Q: The target is a bacterial nuclear transport factor 2 family protein: MAEIHSHASEHSDDVVAAPGPELEALAMVNAYQDAWNTRNLEGMDATFHFPHVRIASGRIHVLEEPMSRSPSFFEKFVEATDWHYSLWDYRRAVQSTDDKVHFAVQFTRYREDDSVIGHYPSLWIVARIDGRWGVQARSSFAP

The starting minibinder is: MSSSDLSPDALETEEGIIAAFVRLFVNRGLSFEEAEAEVRELIGFSDPEEFAEIVREYFEREKERRRRQ

Co-folded model of the target and the binder:
Amino acid sequence: MAEIHSHASEHSDDVVAAPGPELEALAMVNAYQDAWNTRNLEGMDATFHFPHVRIASGRIHVLEEPMSRSPSFFEKFVEATDWHYSLWDYRRAVQSTDDKVHFAVQFTRYREDDSVIGHYPSLWIVARIDGRWGVQARSSFAP
Amino acid sequence: MSSSDLSPDALETEEGIIAAFVRLFVNRGLSFEEAEAEVRELIGFSDPEEFAEIVREYFEREKERRRRQ
Repeated sequence: MAEIHSHASEHSDDVVAAPGPELEALAMVNAYQDAWNTRNLEGMDATFHFPHVRIASGRIHVLEEPMSRSPSFFEKFVEATDWHYSLWDYRRAVQSTDDKVHFAVQFTRYREDDSVIGHYPSLWIVARIDGRWGVQARSSFAP
Repeated sequence: MSSSDLSPDALETEEGIIAAFVRLFVNRGLSFEEAEAEVRELIGFSDPEEFAEIVREYFEREKERRRRQ
């Protein structure tokens, strides 16, 4: 009773999104992480609605408008954390209407050598406002 | 055990990212005023008073952590 598993291609990502509103909203979730993985500062804000609400660390943070970040943000983030890329662990639509989707998500941050930095579960609220889907709010479990 | 290391779980949040940047800049010898200015430019934050309180808290924690070593 011995099984040998290869880890080289065993990362999995569970996606639950029905065609229509859920799949349209999912595109914003995907675009946000793609912006991180490509170091695209403009792309990060382009997926948001404003005001954007973040609940984390016992605080409510409201971002009223897109904020310019230093062009060196990703360089410094890599330097401070050794982050290199992220992959989704799951992206699940859990409640939705024609113009709002609640996603349970988790992603894993990796170093350049593919070792794990950490796992980041969160609840994201994506809404269609004036014909555009955007991420309106996120709630994380980080202290 | 290095119980003073920043938890990987915190790196998802703005406050956790601030803490990571503060650690980097304290390690480089920046003053509080220099570190606050650098972190503010990097992450962006709408409430300047709340931001300064967060940076100061982590700056002081990090200075204390390093003094004990």

All structures and binding effects here are computed rather than measured.

What happens to binding if we give the binder F21Y/L24A/E50V?

A: Predicted binding gets weaker, so the start remains the parent, the best design so far. In it, Phe21 packs against target Phe73, Lys76, Phe77 and Ala80, Leu24 meets target Glu79 and Ala80, and Glu50 forms a salt bridge with target Arg59. The mutant has no reliable pose. Burying a hydroxyl, shrinking the leucine or removing the charge could each hurt.

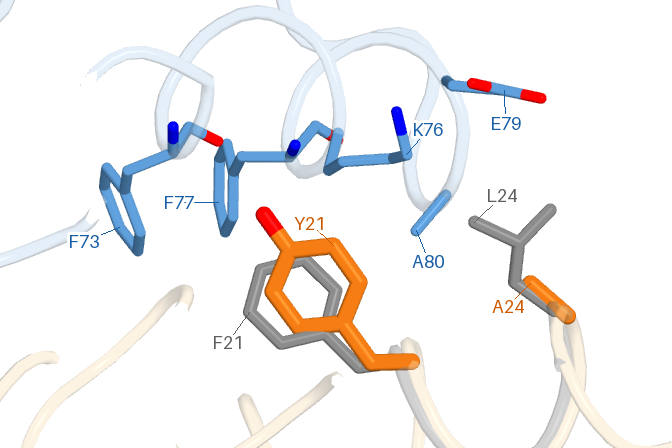
F21Y/L24A on the parent's pose near target Phe73, Phe77 and Ala80, with old side chains gray, new ones orange and target residues blue. In every panel, a dashed line is a polar contact in that particular model; only those that persist from model to model count as bonds in the text.

Q: Does P8W/D9I/I54E weaken or strengthen the association?

A: It is predicted to weaken it. Binder Pro8 rests on target Ile117 and makes a backbone hydrogen bond to target Tyr120, while binder Asp9 only grazes the target and Ile54 has no lasting contact. The mutant cannot be placed confidently, so the cause stays open.

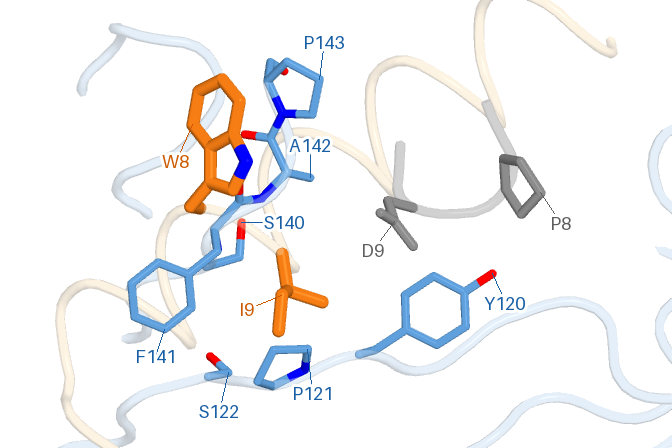
P8W/D9I on the parent's pose near target Tyr120, Pro121 and Ala142.

Q: I'm deciding whether to order F21V/L24R/I54Y. Does it bind better or worse than the parent?

A: Worse; modelled binding drops, with no dependable pose. Binder Phe21 and Leu24, on the first helix, normally cover the target helix around Ala80. A small valine and a charged arginine probably cover it poorly, though neither edit is isolated.

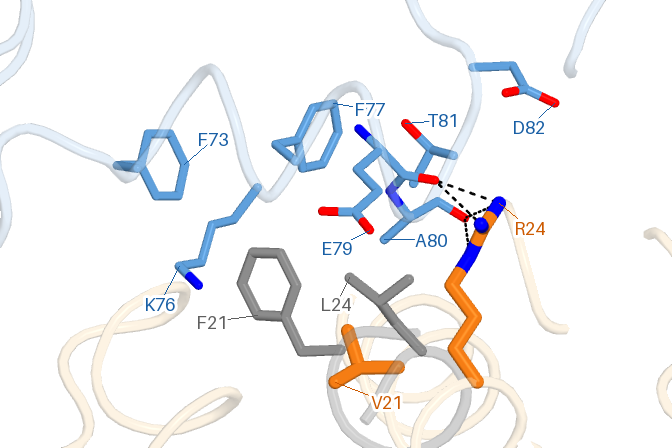
F21V/L24R near target Phe77, Glu79 and Ala80.

Q: Does E14W/S46I cost us anything in binding?

A: Yes, predicted binding falls and the pose becomes uncertain. Binder Glu14 forms salt bridges with target Arg54 and Arg138, which tryptophan cannot replace. Binder Ser46 only brushes target Val62, making the lost acid the likelier cause.

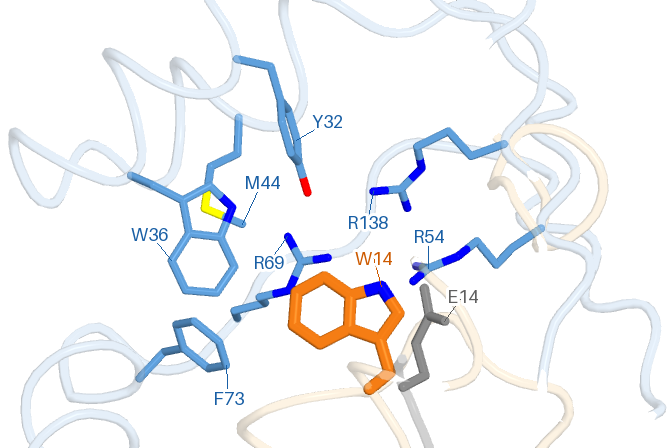
E14W on the parent's pose near target Arg54 and Arg138.

Q: R28N/G44V: keep or toss, binding-wise?

A: Toss; computed binding worsens, and no clear pose emerges. Binder Arg28 pairs with target Glu79, despite the like charge of target Lys76 nearby, and binder Gly44 skims target Met67. Asparagine gives up the salt bridge, and valine may strain the loop.

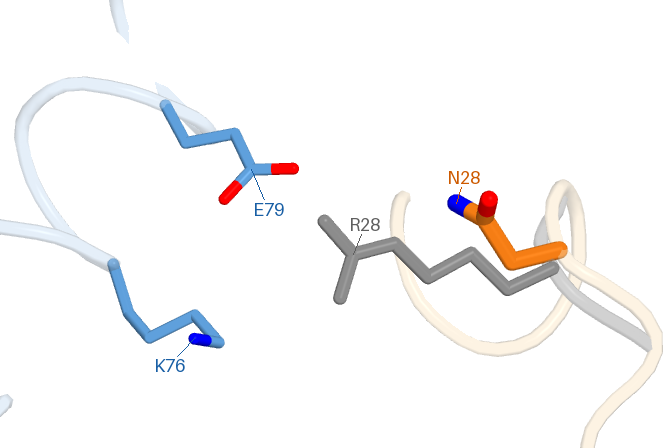
R28N on the parent's pose near target Lys76 and Glu79.

Q: Will the target be bound less tightly after F25I/E50D?

A: Yes, less tightly in the prediction. Binder Phe25 hardly reaches target Lys76, whereas binder Glu50 pairs with target Arg59. Aspartate may be too short for that pairing, but the mutant has no trustworthy pose to confirm it.

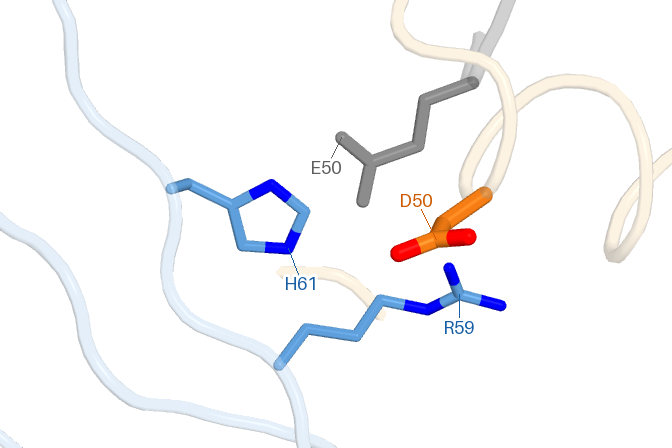
E50D on the parent's pose near target Arg59 and His61.

Q: What happens if we go with E41Y/I43T?

A: Binding is expected to weaken, and the pose is unresolved. Binder Glu41 bonds to target Ser70 backbone to backbone, and binder Ile43 only grazes target Arg69. These contacts don't explain the loss.

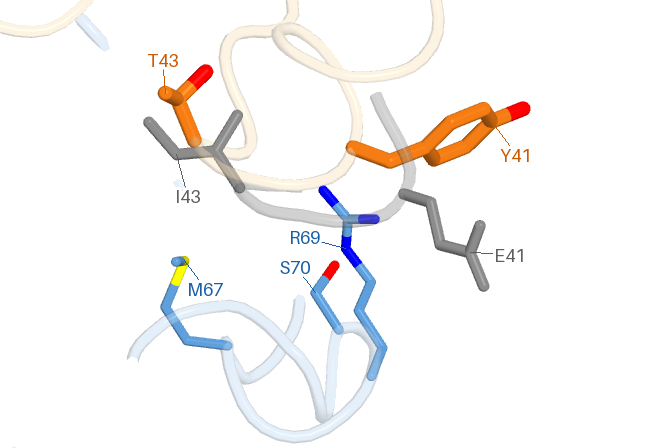
E41Y/I43T near target Met67, Arg69 and Ser70.

Q: Does F45Y weaken or strengthen the association?

A: It strengthens the predicted association, and this mutant becomes the parent. In the binder's loop, Phe45 lies against target His61. Tyrosine keeps that packing and adds a hydrogen bond to the histidine, a plausible source of the gain. Binder Ile43 also settles against target Met67.

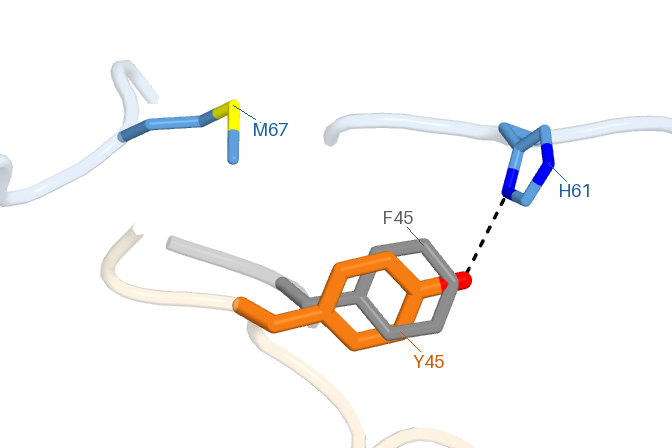
F45Y near target His61 and Met67.

Q: If I order E12N/E14L/F21Y, should I expect better or worse binding?

A: Far worse, by prediction, with no reliable pose. Binder Glu12 contacts target Arg54 and Tyr120, binder Glu14 pairs with target Arg54 and Arg138, and binder Phe21 sits against target Phe73 and Phe77. Removing acids beside arginines while adding a hydroxyl among nonpolar rings may spoil both patches.

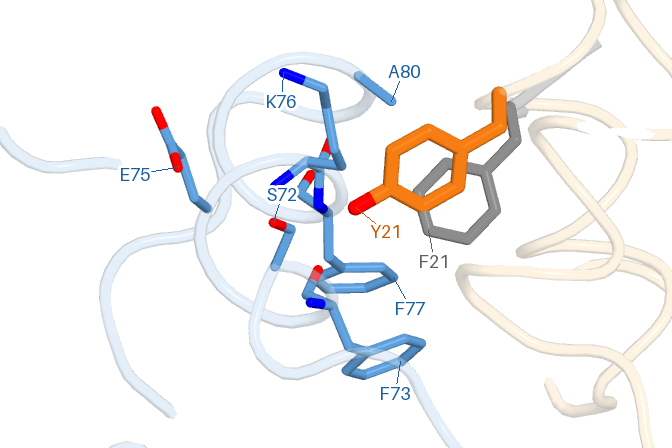
F21Y on the parent's pose near target Phe73, Lys76 and Phe77.

Q: Does E14L alone cost us anything?

A: Yes, a great deal of predicted binding, and the pose is no longer clear. Leucine might mimic binder Glu14's packing against target Met67, but not its salt bridges to target Arg54 and Arg138. This single edit suggests that the site needs a negative charge.

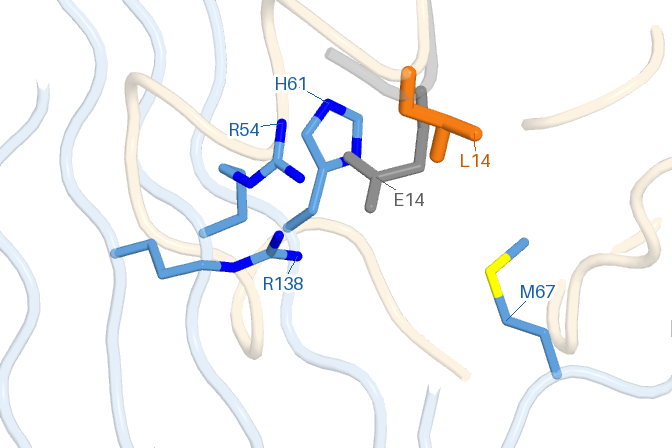
E14L on the parent's pose near target Arg54, Met67 and Arg138.

Q: E12F/I54Y: keep or toss?

A: Toss; modelled binding worsens sharply. In the parent, Glu12 lies against target Tyr120 with a backbone hydrogen bond to target Arg54, and binder Ile54 now leans on target Arg59. Aromatic rings may crowd either spot, though no dependable pose shows which.

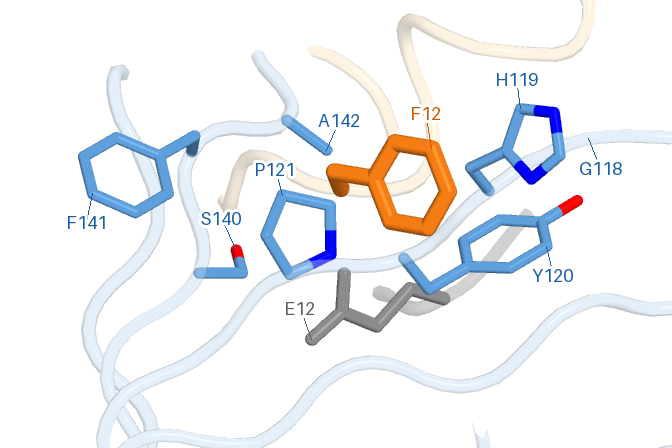
E12F on the parent's pose near target Tyr120 and Ser140.

Q: Will the target be held less tightly after P8I/I17L?

A: Yes, less tightly, as modelled. Binder Ile8 retains proline's contacts with target Ile117 and Tyr120, and binder Leu17 still meets target Phe77. Elsewhere, packing is gained at target Ser70, Phe73 and Lys76 and lost at Met67 and Ser72. That exchange doesn't clearly explain the drop.

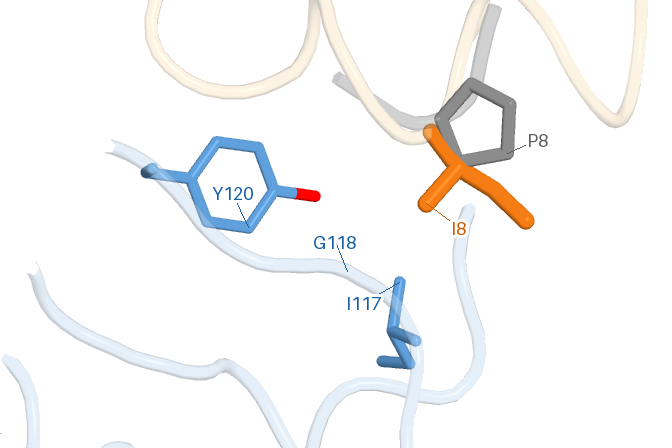
P8I near target Ile117 and Tyr120.

Q: What happens to binding with A10L/F21W/E41K?

A: It is predicted to get much weaker, leaving no convincing pose. Binder Ala10 skims target Ala142, binder Phe21 fits against target Phe73 and Phe77, and binder Glu41 bonds to the backbone of target Ser70. Extra bulk or the reversed charge could be responsible.

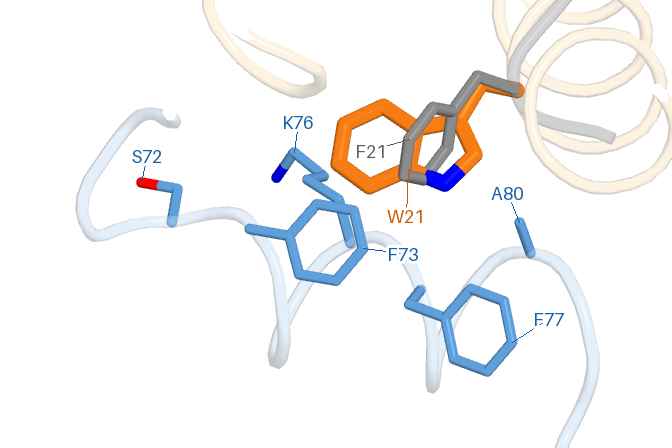
F21W on the parent's pose near target Phe73, Lys76 and Phe77.

Q: Does M1Y/D9Y weaken or strengthen the association?

A: It strengthens it in the prediction, and both edits carry forward. Where binder Asp9 only brushes the surface, Tyr9 packs against target Pro121 and Ala142. Binder position 1 has no stable contact before or after, so Tyr9 seems the likelier contributor, though it isn't tested alone. Binder Gly44 also gains a backbone hydrogen bond with target Ser68.

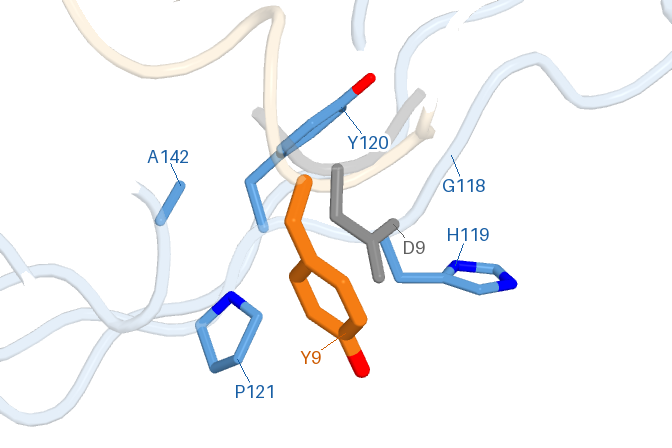
D9Y near target Pro121 and Ala142.

Q: I'm considering ordering L11D/G44S/D47N. Better or worse than the parent?

A: Much worse; computed binding drops steeply and the pose is uncertain. Binder Leu11 nestles against target Thr81 and Tyr120, where burying an aspartate could be costly. Serine might also disturb binder Gly44's bond to target Ser68. Binder Asp47 has no regular partner.

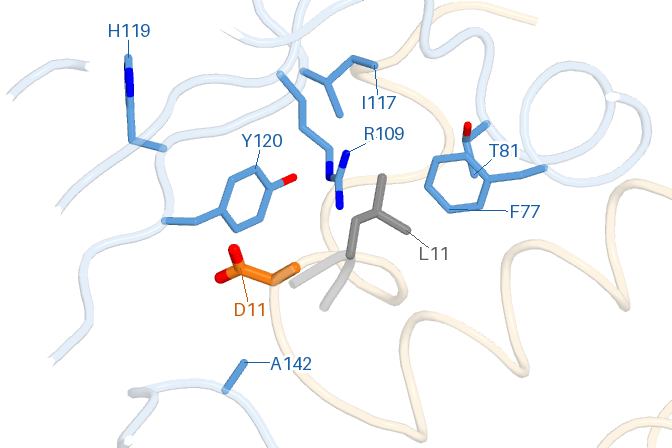
L11D on the parent's pose near target Thr81, Arg109 and Tyr120.

Q: Does I17F cost us any binding?

A: Yes, predicted binding declines. Binder Ile17 fits among target Trp36, Phe73 and Phe77, and phenylalanine loses the Phe73 contact. Binder Leu42 also loses its backbone bond to target Ser70, and binder Ile43 leaves target Met67, suggesting that the larger ring displaces its neighbours.

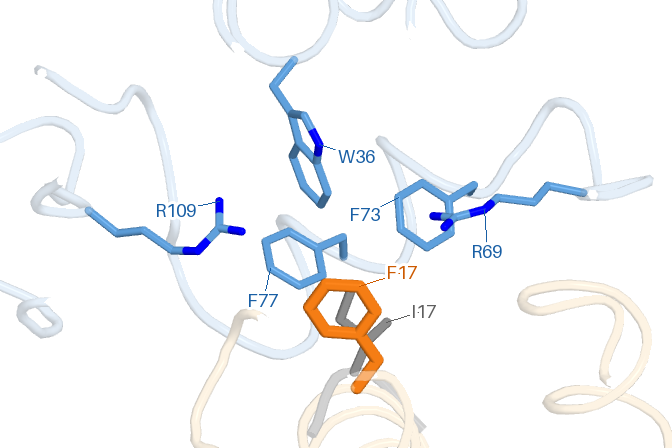
I17F near target Trp36, Phe73 and Phe77.

Q: E12D/G44P: keep or toss?

A: Keep; modelled binding improves, making this the parent. Binder Asp12 preserves glutamate's contacts with target Arg54, Phe107, Tyr120 and Ser140. Binder Pro44 trades the backbone bond with target Ser68 for packing against target Met67 and Arg69, and binder Ser7 gains a backbone bond with target Ile117. The shorter acid may fit more snugly, but the edits' effects can't be separated.

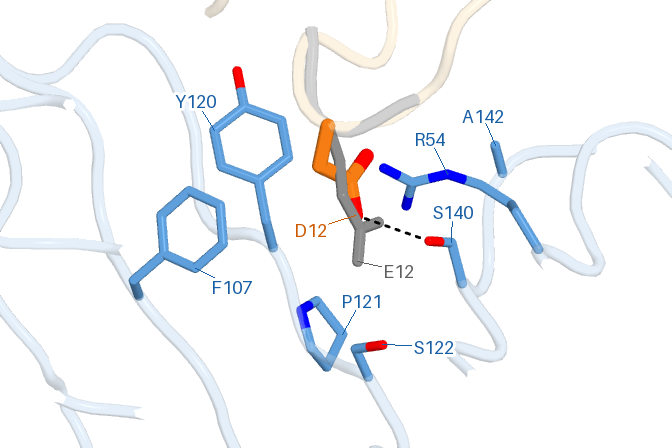
E12D near target Arg54, Phe107, Tyr120 and Ser140.

Q: Will the target be bound less tightly after L6F/R28K/P44G?

A: No, more tightly by prediction, so this mutant becomes the parent. Binder Phe6 rests on target Val116 as leucine does, and binder Lys28 keeps arginine's salt bridge to target Glu79. Restoring binder Gly44 swaps proline's packing for the backbone bond with target Ser68. Any of these could supply the gain.

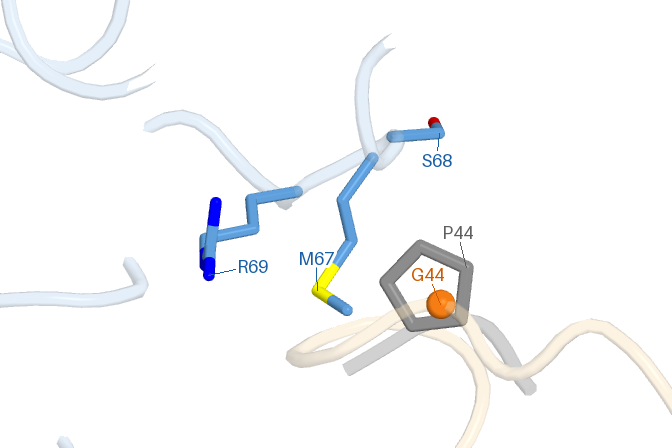
P44G near target Met67, Ser68 and Arg69.

Q: What happens if we go with D12N/K28Y/E50R?

A: Predicted binding gets far weaker, without a reliable pose. Binder Asp12 loses its charge near target Arg54, binder Lys28 gives up its pairing with target Glu79, and binder Glu50 turns positive opposite target Arg59. Poorer charge matching is the likely cause.

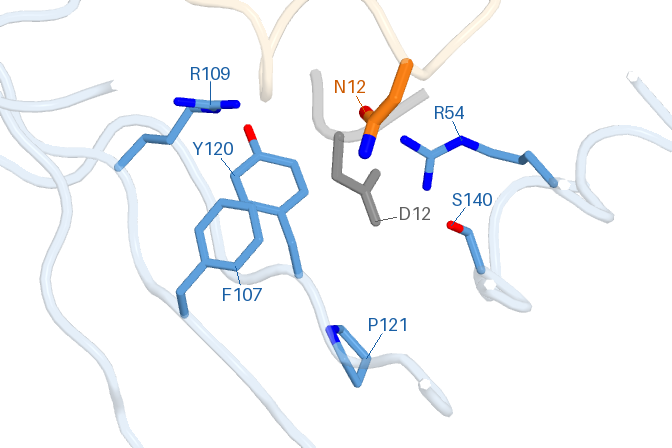
D12N on the parent's pose near target Arg54, Tyr120 and Ser140.

Q: Which design comes out best overall?

A: The one carrying M1Y/L6F/D9Y/E12D/R28K/F45Y, which has a confidently modelled interface and is predicted to bind far better than the start: YSSSDFSPYALDTEEGIIAAFVRLFVNKGLSFEEAEAEVRELIGYSDPEEFAEIVREYFEREKERRRRQ

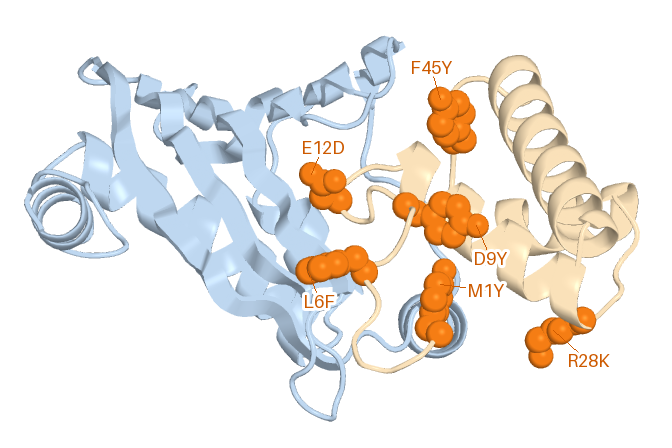
The whole final complex, with the target pale blue, the binder pale orange and side chains that differ from the start as orange spheres.

Q: So what does this target want from a binder?

A: The predictions favor acids facing its arginines. The clearest case is binder Glu14 at target Arg54, accompanied by binder Asp12, which hydrogen-bonds to target Ser140. Binder Glu15 and Glu50 pair with target Arg59, while a positive residue at binder position 28 meets target Glu79.

They also favor closely sized nonpolar side chains: binder Leu11, Ile17, Phe21 and Leu24 along the target helix from Phe73 to Thr81. In the binder's loops, Tyr45 suits target His61, and Gly44 allows a backbone bond to target Ser68. Aromatics at binder positions 6 and 9 accompany gains, but neither is tested alone, and Tyr9's packing does not persist in the final model.

The edits to avoid, for predicted binding, are replacing binder Glu14 with a nonpolar residue and enlarging Ile17 to phenylalanine. Removing the acid at binder position 12 or 50, charging Leu11 or replacing Phe21 also looks unfavorable, though that evidence comes only from combined edits.